Reading a nanobody interface with a YicC-like protein

The target, a YicC-like N-terminal domain-containing protein: MAQSTRDQSGTLEVEGETYVWELRRQPRPVAGGGWEGVAVSLRHQDFKREAIVQFPPPLRPNGRPDVEKQKVDLDAVRNAVTAAIEAGWDPASRGKAVVFDVDAEGR

The starting nanobody: QVQLVESGGGLVQAGGSLRLSCAASGSDLRNRARGWYRQAPGKQRELVAAIYGGGSTYYADSVKGRFTLSRDNAKNTVYLQMNSLKPEDTAVYYCNVGGGTGYWGQGTQVTVSS

This is the structural model for those sequences.
Amino acid sequence: MAQSTRDQSGTLEVEGETYVWELRRQPRPVAGGGWEGVAVSLRHQDFKREAIVQFPPPLRPNGRPDVEKQKVDLDAVRNAVTAAIEAGWDPASRGKAVVFDVDAEGR
Amino acid sequence: QVQLVESGGGLVQAGGSLRLSCAASGSDLRNRARGWYRQAPGKQRELVAAIYGGGSTYYADSVKGRFTLSRDNAKNTVYLQMNSLKPEDTAVYYCNVGGGTGYWGQGTQVTVSS
Repeated sequence: MAQSTRDQSGTLEVEGETYVWELRRQPRPVAGGGWEGVAVSLRHQDFKREAIVQFPPPLRPNGRPDVEKQKVDLDAVRNAVTAAIEAGWDPASRGKAVVFDVDAEGR
Repeated sequence: QVQLVESGGGLVQAGGSLRLSCAASGSDLRNRARGWYRQAPGKQRELVAAIYGGGSTYYADSVKGRFTLSRDNAKNTVYLQMNSLKPEDTAVYYCNVGGGTGYWGQGTQVTVSS
């Protein structure tokens, strides 16, 4: 089921494991006329190592960024957990948060 | 700190091809979006193509079927193969890492003559 939320944080299940997500950035303009999309942090419930997942800005039909805030697509966040692990994020490791850039579907 | 070096621009006749390269140094960028933007005189910079950390790709409608983005992770390099070039493709092309707040190359001129 597709699910979007205005919550700022929550938990989600991926393959029997529980992850904590937190909203880190709403869509915002950047210098030079561009936009950034939503960013969320991810960690396994039992560990501290974060992945910061950055989504592209949403686009209107005319190709310009849709500046509407606040919705987190939970299906895309679940996909992003899988993508980050496949890209080498180890939730149980130590270190700085690892940054991942994904598409709108979290891949 | 990331440094981006673009190459492969130039003058080409309509219908021709060019391959742009963007070599990056300073860190491992496998998880970051890599892409190309372009800016023609008097126009806003537009996203042309991007490859995301999970391997998915984006292409602007104006270039779909003609341009192909690829990456070589061992060389930390992305390529934009531009086929069937049109005068409308004339622009400065910029490689980018990480989108709007990320890192930018210096730009390389592509000029397509009719």

Residues are numbered sequentially along each chain, not by an antibody scheme. Every structure and binding effect here is computed rather than measured.

The site centers on a target strand, V99 to D101, and the loop after it. In the binder's CDR1, N31 rests against target F100, R32 forms a salt bridge with target D101, and the backbones of N31 and A33 hydrogen-bond to that aspartate residue. In CDR2, G53 pairs with its backbone, Y52 covers target D101 to D103, and S56 hydrogen-bonds to target D103 and R107. In CDR3, T101 meets target V30 and E36. Each step mutates the binder and is compared with the current lead, initially this starting design.

What happens to binding of the target when the binder carries Y52→R + S56→P?

Result: Binding probably deteriorates. The nanobody adopts a different pose, with its R52 leaving the tyrosine's site for a salt bridge with target D90 and hydrogen bonds to target R49 and G88. Proline lacks serine's hydroxyl and finds no lasting contact. The new bonds apparently do not repay the loss of both CDR2 anchors, and the starting design remains the lead.

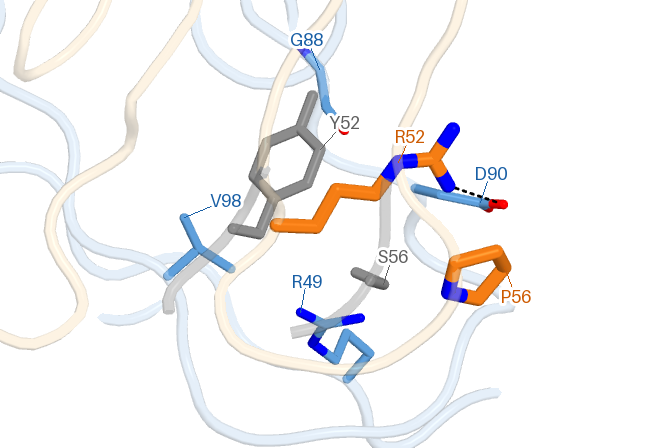
Y52→R + S56→P near target R49, G88 and D90, with the old binder laid onto the new pose; old side chains are gray, new ones orange and target residues blue. These views use one predicted model apiece and draw its polar contacts as dashes; the text goes by what most predictions agree on, which may be fewer bonds.

Is N31→H + G53→A deleterious to binding of the target?

Result: No; it is predicted to be advantageous. Binder H31 extends the asparagine's contact with target F100 to V98 and V99, hydrogen-bonding to the V99 backbone. Binder A53 adds a methyl group against the same phenylalanine, and both positions keep their backbone bonds to target D101. Binder G54 also gains a backbone bond to target R107. Either mutation could be responsible, and both enter the current lead.

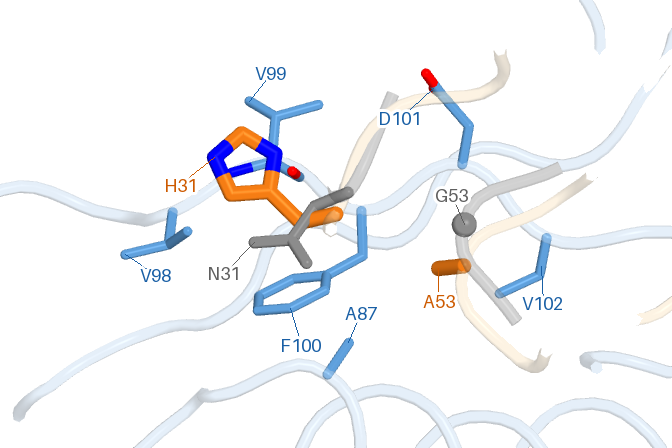
N31→H + G53→A beside target V98, V99, F100 and D101.

Should I expect G54→V + S56→D to boost binding?

Result: No, expect a steep decline, with no reliable pose. In the lead, these CDR2 residues both hold target R107. Branched valine may not suit a turn built on glycine, while aspartate would face target D103 with a like charge. Both are inferences, and the pair is dropped.

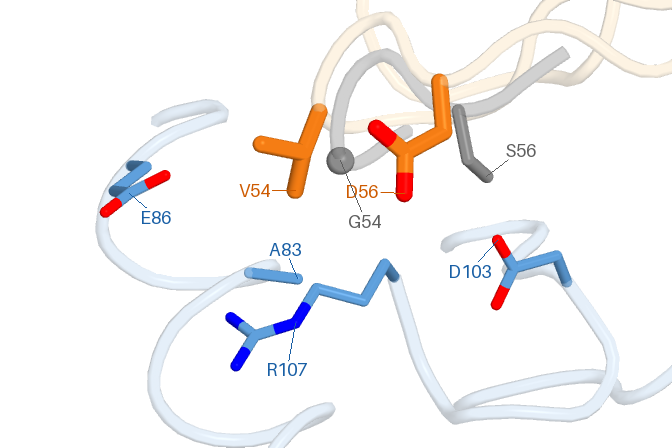
G54→V + S56→D with target A83, E86, D103 and R107.

Is the H31→W + R32→N variant a stronger binder?

Result: No, it is predicted to be much weaker. The binder's tryptophan reaches target A87 and G88 but loses histidine's bond to the target V99 backbone. Binder N32 offers target D101 a neutral hydrogen bond in place of a salt bridge, and no longer lies against target V99. Lost charge pairing is a plausible cause, though the bulky ring may share the blame. The lead stands.

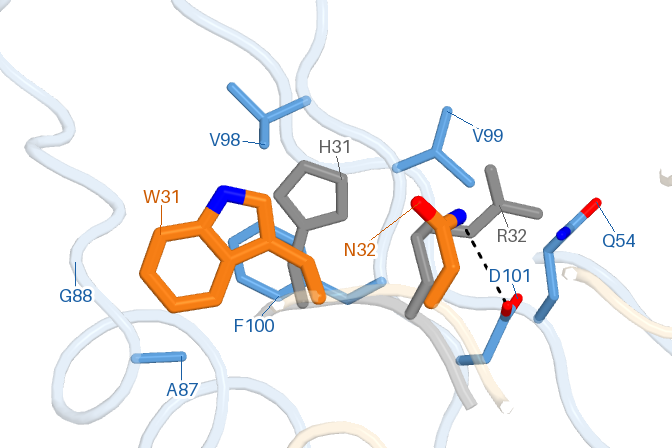
H31→W + R32→N among target A87, G88, V99, F100 and D101.

What happens to binding when the binder carries Y52→I + T101→Y?

Result: Binding probably deteriorates sharply, and the complex cannot be modelled with confidence. Isoleucine removes the flat CDR2 ring that covers target D101 to D103, while tyrosine enlarges the CDR3 residue beside target V30 and E36. Their effects cannot be separated here, and neither is kept.

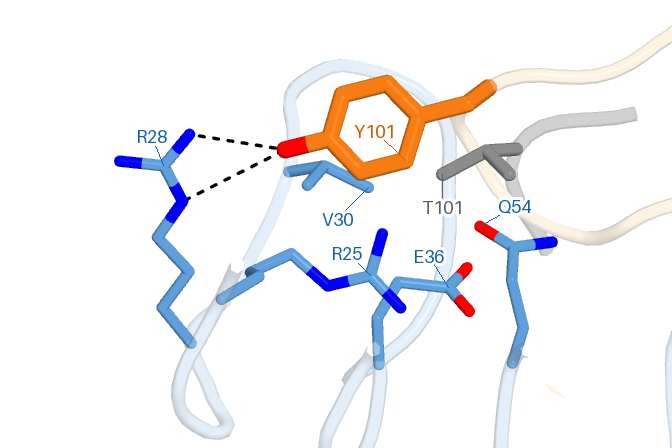
T101→Y near target R28, V30 and E36.

Is R32→V + G55→D deleterious to binding?

Result: Yes, it is predicted to be severely deleterious, leaving no trustworthy pose. Valine has neither the reach nor the charge for arginine's salt bridge with target D101. Binder G55 only grazes target R107, but replacing it could stiffen the CDR2 turn. The lead is unchanged.

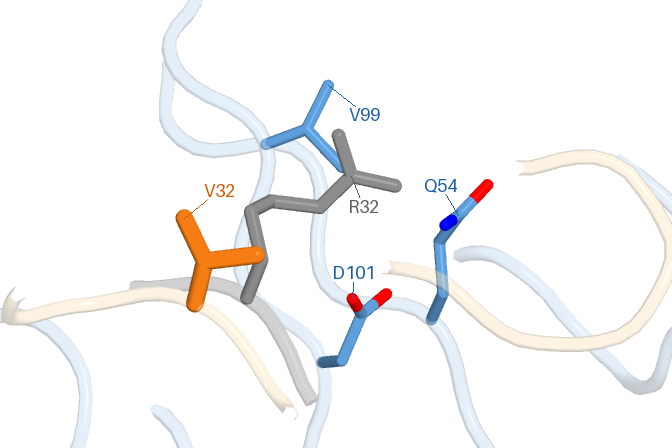
R32→V near target Q54, V99 and D101, with the variant laid onto the earlier design's pose.

Should I expect R32→F + T101→Y to boost binding?

Result: No, expect a decline. Binder Y101 spreads over target V30 and G34 to E36, hydrogen-bonding to the W35 backbone. However, binder F32 merely brushes target D101, and binder H31 loses its bond to target V99. The wider CDR3 contact seems unable to make up for the missing salt bridge, so both mutations are set aside.

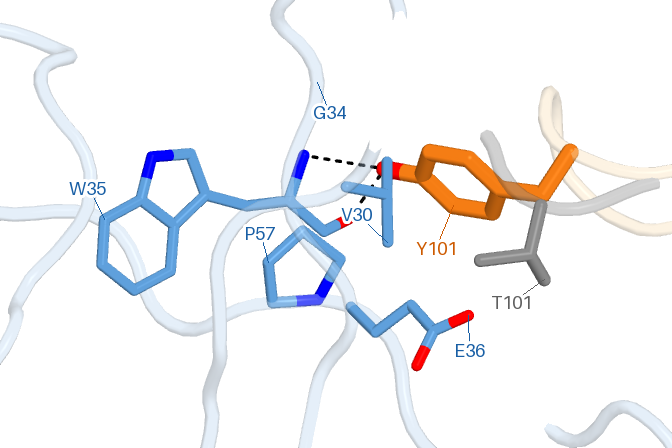
T101→Y alongside target V30, G34, W35 and E36.

Is the A33→L variant a stronger binder?

Result: No, it is modelled as weaker. Like alanine, this CDR1 leucine touches target D101 and hydrogen-bonds to it through the backbone, so the contacts do not explain the decline. A larger greasy group may crowd the aspartate or shield it from water. Alanine stays.

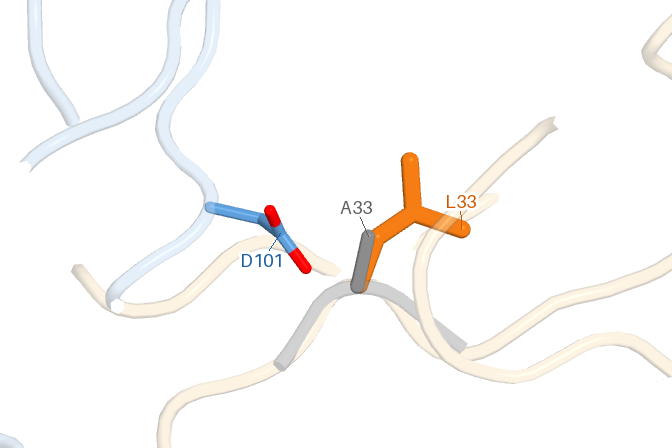
A33→L next to target D101.

What happens to binding when the binder carries Y52→V?

Result: Binding probably deteriorates greatly. The pose shifts, and binder V52 touches target W35 instead of D101 to D103. Its neighbors suffer too: binder A53 leaves target F100, and binder G54 and S56 lose their bonds to the target R107 backbone. This single mutation suggests that the tyrosine seats the whole of CDR2, and the lead keeps it.

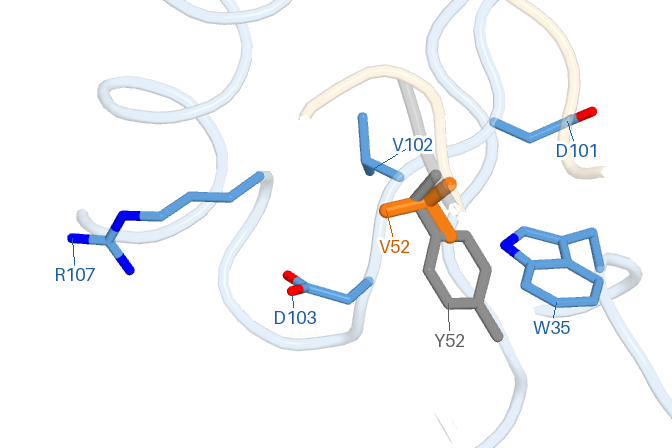
Y52→V with target W35, D101, V102, D103 and R107.

Is G55→W + S56→H deleterious to binding?

Result: Yes, the predicted damage is large, and no dependable pose emerges. Two rings replace small CDR2 residues beside target R107, removing the serine that hydrogen-bonds to target D103. The turn may be unable to accommodate so much bulk. Neither mutation is retained.

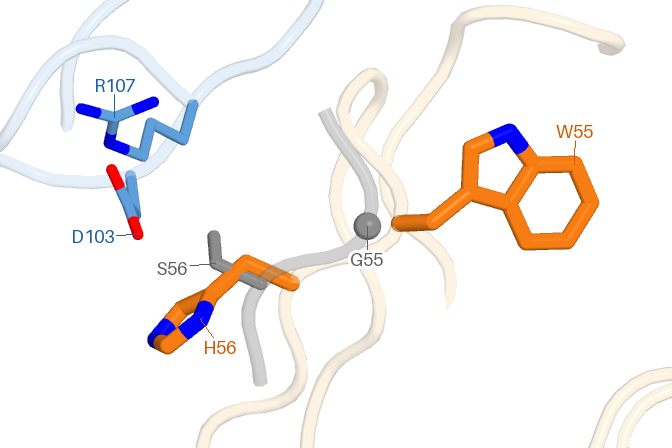
G55→W + S56→H beside target D103 and R107.

Should I expect G99→F to boost binding?

Result: Yes, a boost is likely. This CDR3 glycine has no steady contact, whereas phenylalanine settles against target Q54, F55, P56, P57 and D101. Aromatic rings pair well with proline, so covering this largely nonpolar patch probably explains the gain. Binder H31 picks up target A87 while losing its bond to target V99, and binder Y52 slips off target D101. F99 joins the current lead.

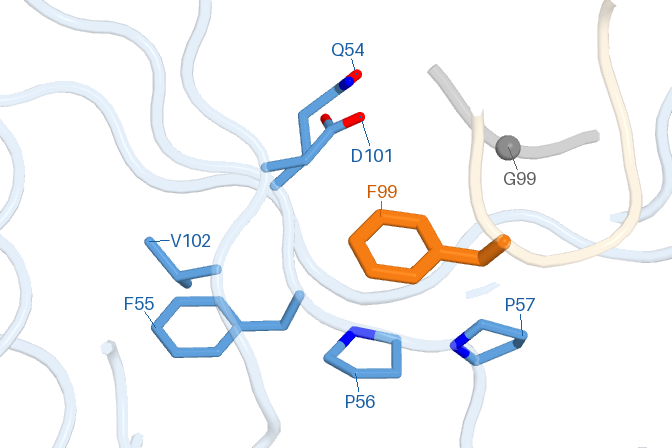
G99→F with target Q54, F55, P56, P57 and D101.

Is the Y52→W + A53→V variant a stronger binder?

Result: No, it is expected to be far weaker. Binder W52 adds contacts with target P56 and D101 and a hydrogen bond to the target V102 backbone. But binder V53 leaves target F100 for D101 and V102, and binder S56 lets go of target R107. The larger pair may wedge CDR2 out of position despite the added contacts. The lead is unchanged.

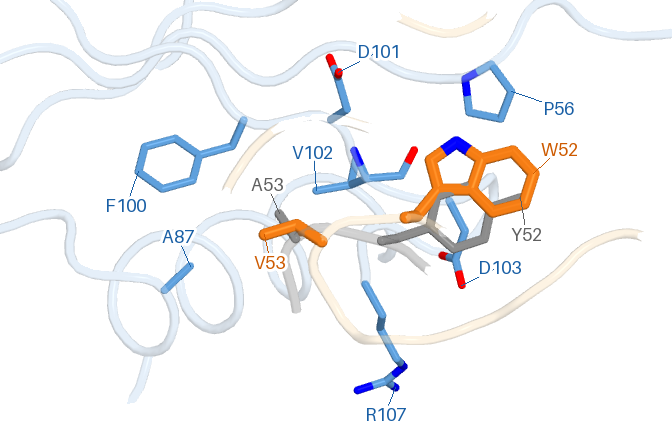
Y52→W + A53→V among target P56, F100, D101, V102 and R107.

What happens to binding when the binder carries H31→G + Y58→Q?

Result: Binding probably improves. Binder G31 gives up histidine's contacts with target A87, V98 and F100 but preserves the backbone bond to target D101. Binder position 58, in CDR2, has no steady contact before or after. The contacts do not account for the gain, though glycine might let CDR1 bend with less strain. Both mutations pass into the current lead.

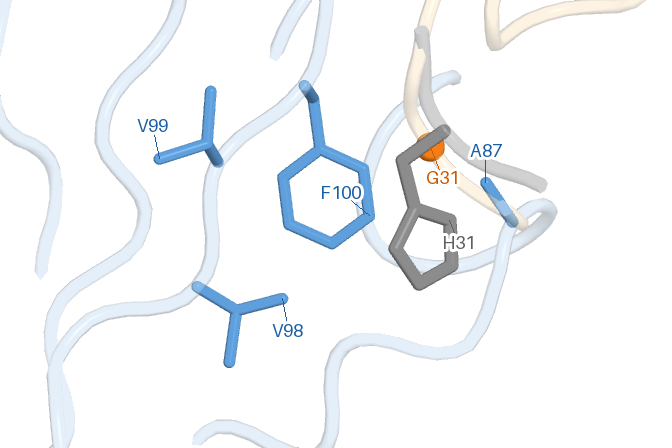
H31→G near target A87, V98, V99 and F100.

Is G54→D deleterious to binding?

Result: Yes, strongly so in the prediction. The binder's aspartate keeps the backbone bond to target R107 and touches target A83, but brings a negative charge close to target E86. Binder S56 also stops resting against target R107. Repulsion may contribute, as may forcing a side chain into a glycine turn. Glycine stays.

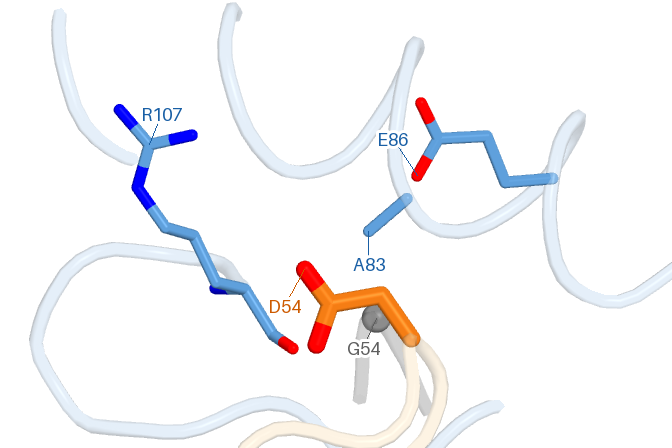
G54→D beside target A83, E86 and R107.

Should I expect G31→N to boost binding?

Result: No, expect a decline. Restoring the binder's original asparagine recovers contact with target F100 and keeps the backbone bond to target D101, but binder R32 loses touch with target V99. Glycine is thus favored over asparagine here, perhaps because it lets the neighboring arginine settle better. G31 remains.

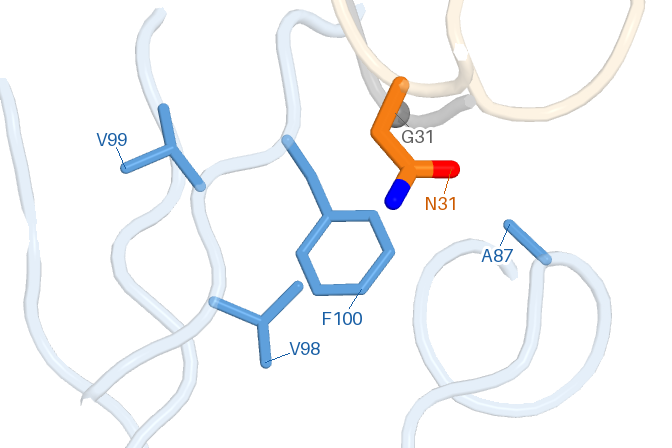
G31→N near target A87, V99 and F100.

Is the G31→L + G54→R variant a stronger binder?

Result: No, it is computed to be much weaker. Binder L31 reaches target F100, and binder R54 forms a salt bridge with target E86. Yet position 54 loses its backbone bond to target R107, binder S56 no longer leans on that residue, and binder R32 leaves target V99. Every replacement of G54 so far accompanies a large decline, whatever its charge, suggesting that loop shape matters most, although L31 may contribute here. Both glycines stay.

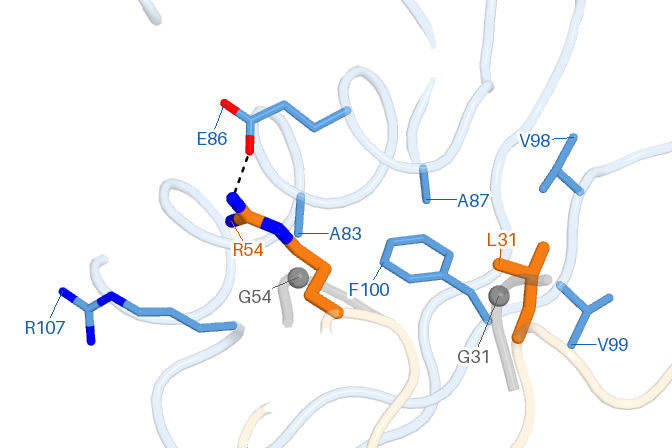
G31→L + G54→R with target A83, E86, V99, F100 and R107.

What happens to binding when the binder carries F99→G?

Result: Binding probably deteriorates. Without the ring, this CDR3 position loses its hold on target Q54 to P57 and D101. The reversal supports the view that filling this patch helps, and the lead keeps F99.

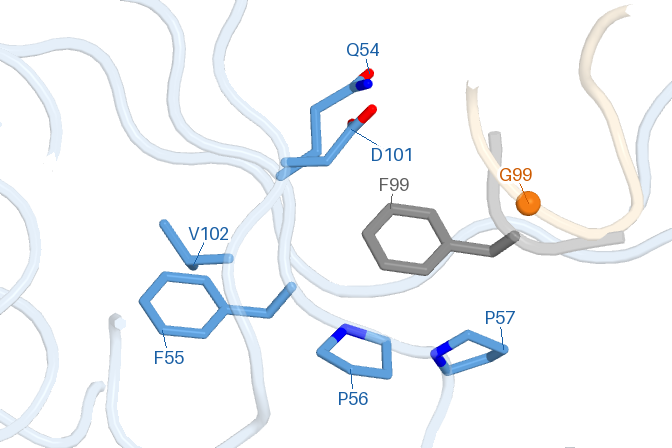
F99→G with target Q54, F55, P56, P57 and D101.

Is Y52→N + G98→W deleterious to binding?

Result: Yes, a heavy loss is predicted, with no credible pose. Asparagine removes the binder ring that lies on target V102 and D103. Tryptophan replaces a CDR3 glycine that only skims target D101 and may have little room around it. Either could unseat the nanobody, and the pair is discarded.

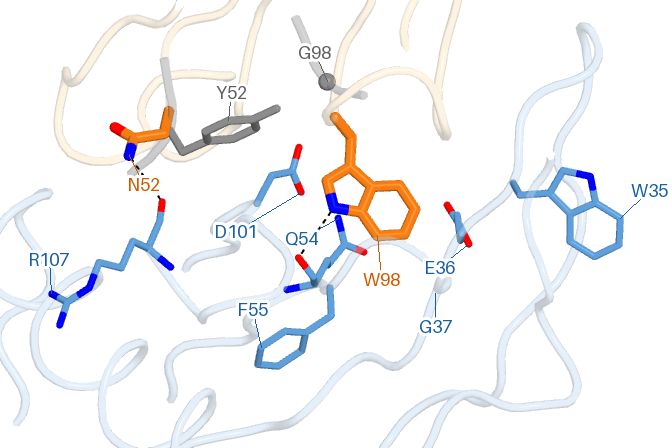
G98→W + Y52→N near target W35, Q54, F55 and D101.

Should I expect G31→D + A33→L to boost binding?

Result: No, expect a large decline. Binder D31 touches target F100, and both CDR1 positions keep their bonds to target D101, but binder G54 loses its bond to target R107 and binder S56 no longer lies against it. Leucine is already unfavorable on its own in an earlier step, and another negative charge near target D101 may add to the cost. The lead stands.

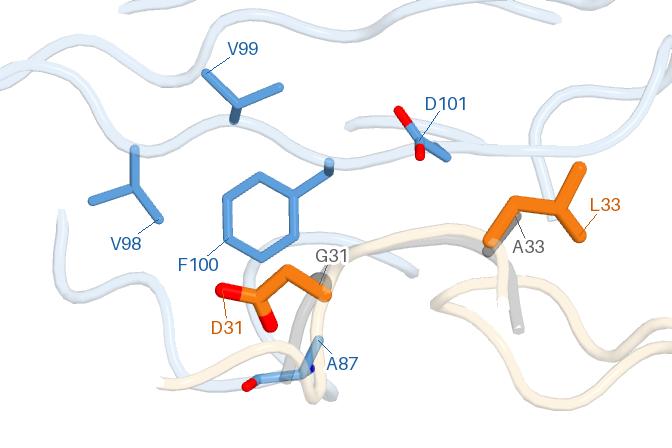
G31→D + A33→L beside target V99, F100 and D101.

The best design overall carries N31→G + G53→A + Y58→Q + G99→F. It has a confidently modelled interface and is predicted to bind far better than the start.

Its sequence: QVQLVESGGGLVQAGGSLRLSCAASGSDLRGRARGWYRQAPGKQRELVAAIYAGGSTQYADSVKGRFTLSRDNAKNTVYLQMNSLKPEDTAVYYCNVGFGTGYWGQGTQVTVSS

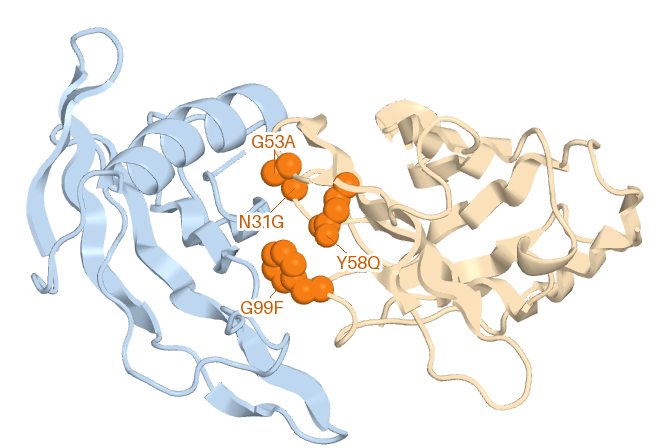
The whole final complex, with the target pale blue, the binder pale orange and side chains that differ from the start as orange spheres.

For this target, the predictions favor a binder built around target D101, with backbone hydrogen bonds from binder positions 31, 33 and 53 and a salt bridge from binder R32. They favor small residues around that contact: glycine at 31, alanine at 33 and alanine at 53, which touches target F100 but is never tested alone. In CDR2, they favor Y52 over target V102 and D103, G54 paired with the target R107 backbone, and S56 bonded to target D103 and R107. In CDR3, they favor an aromatic ring at 99 over target Q54 to P57, with T101 retained beside target V30 and G34. The contribution of binder Q58 is unresolved.

The predictions argue against shrinking binder Y52, removing the charge of R32, enlarging A33, or adding bulk or charge to the turn from 54 to 56, though several of these warnings rest on paired mutations. Extra contacts, even salt bridges, tend not to pay when existing anchors are disturbed. The clearest predicted gain comes from filling a vacant nonpolar patch while the bonds around target D101 stay in place.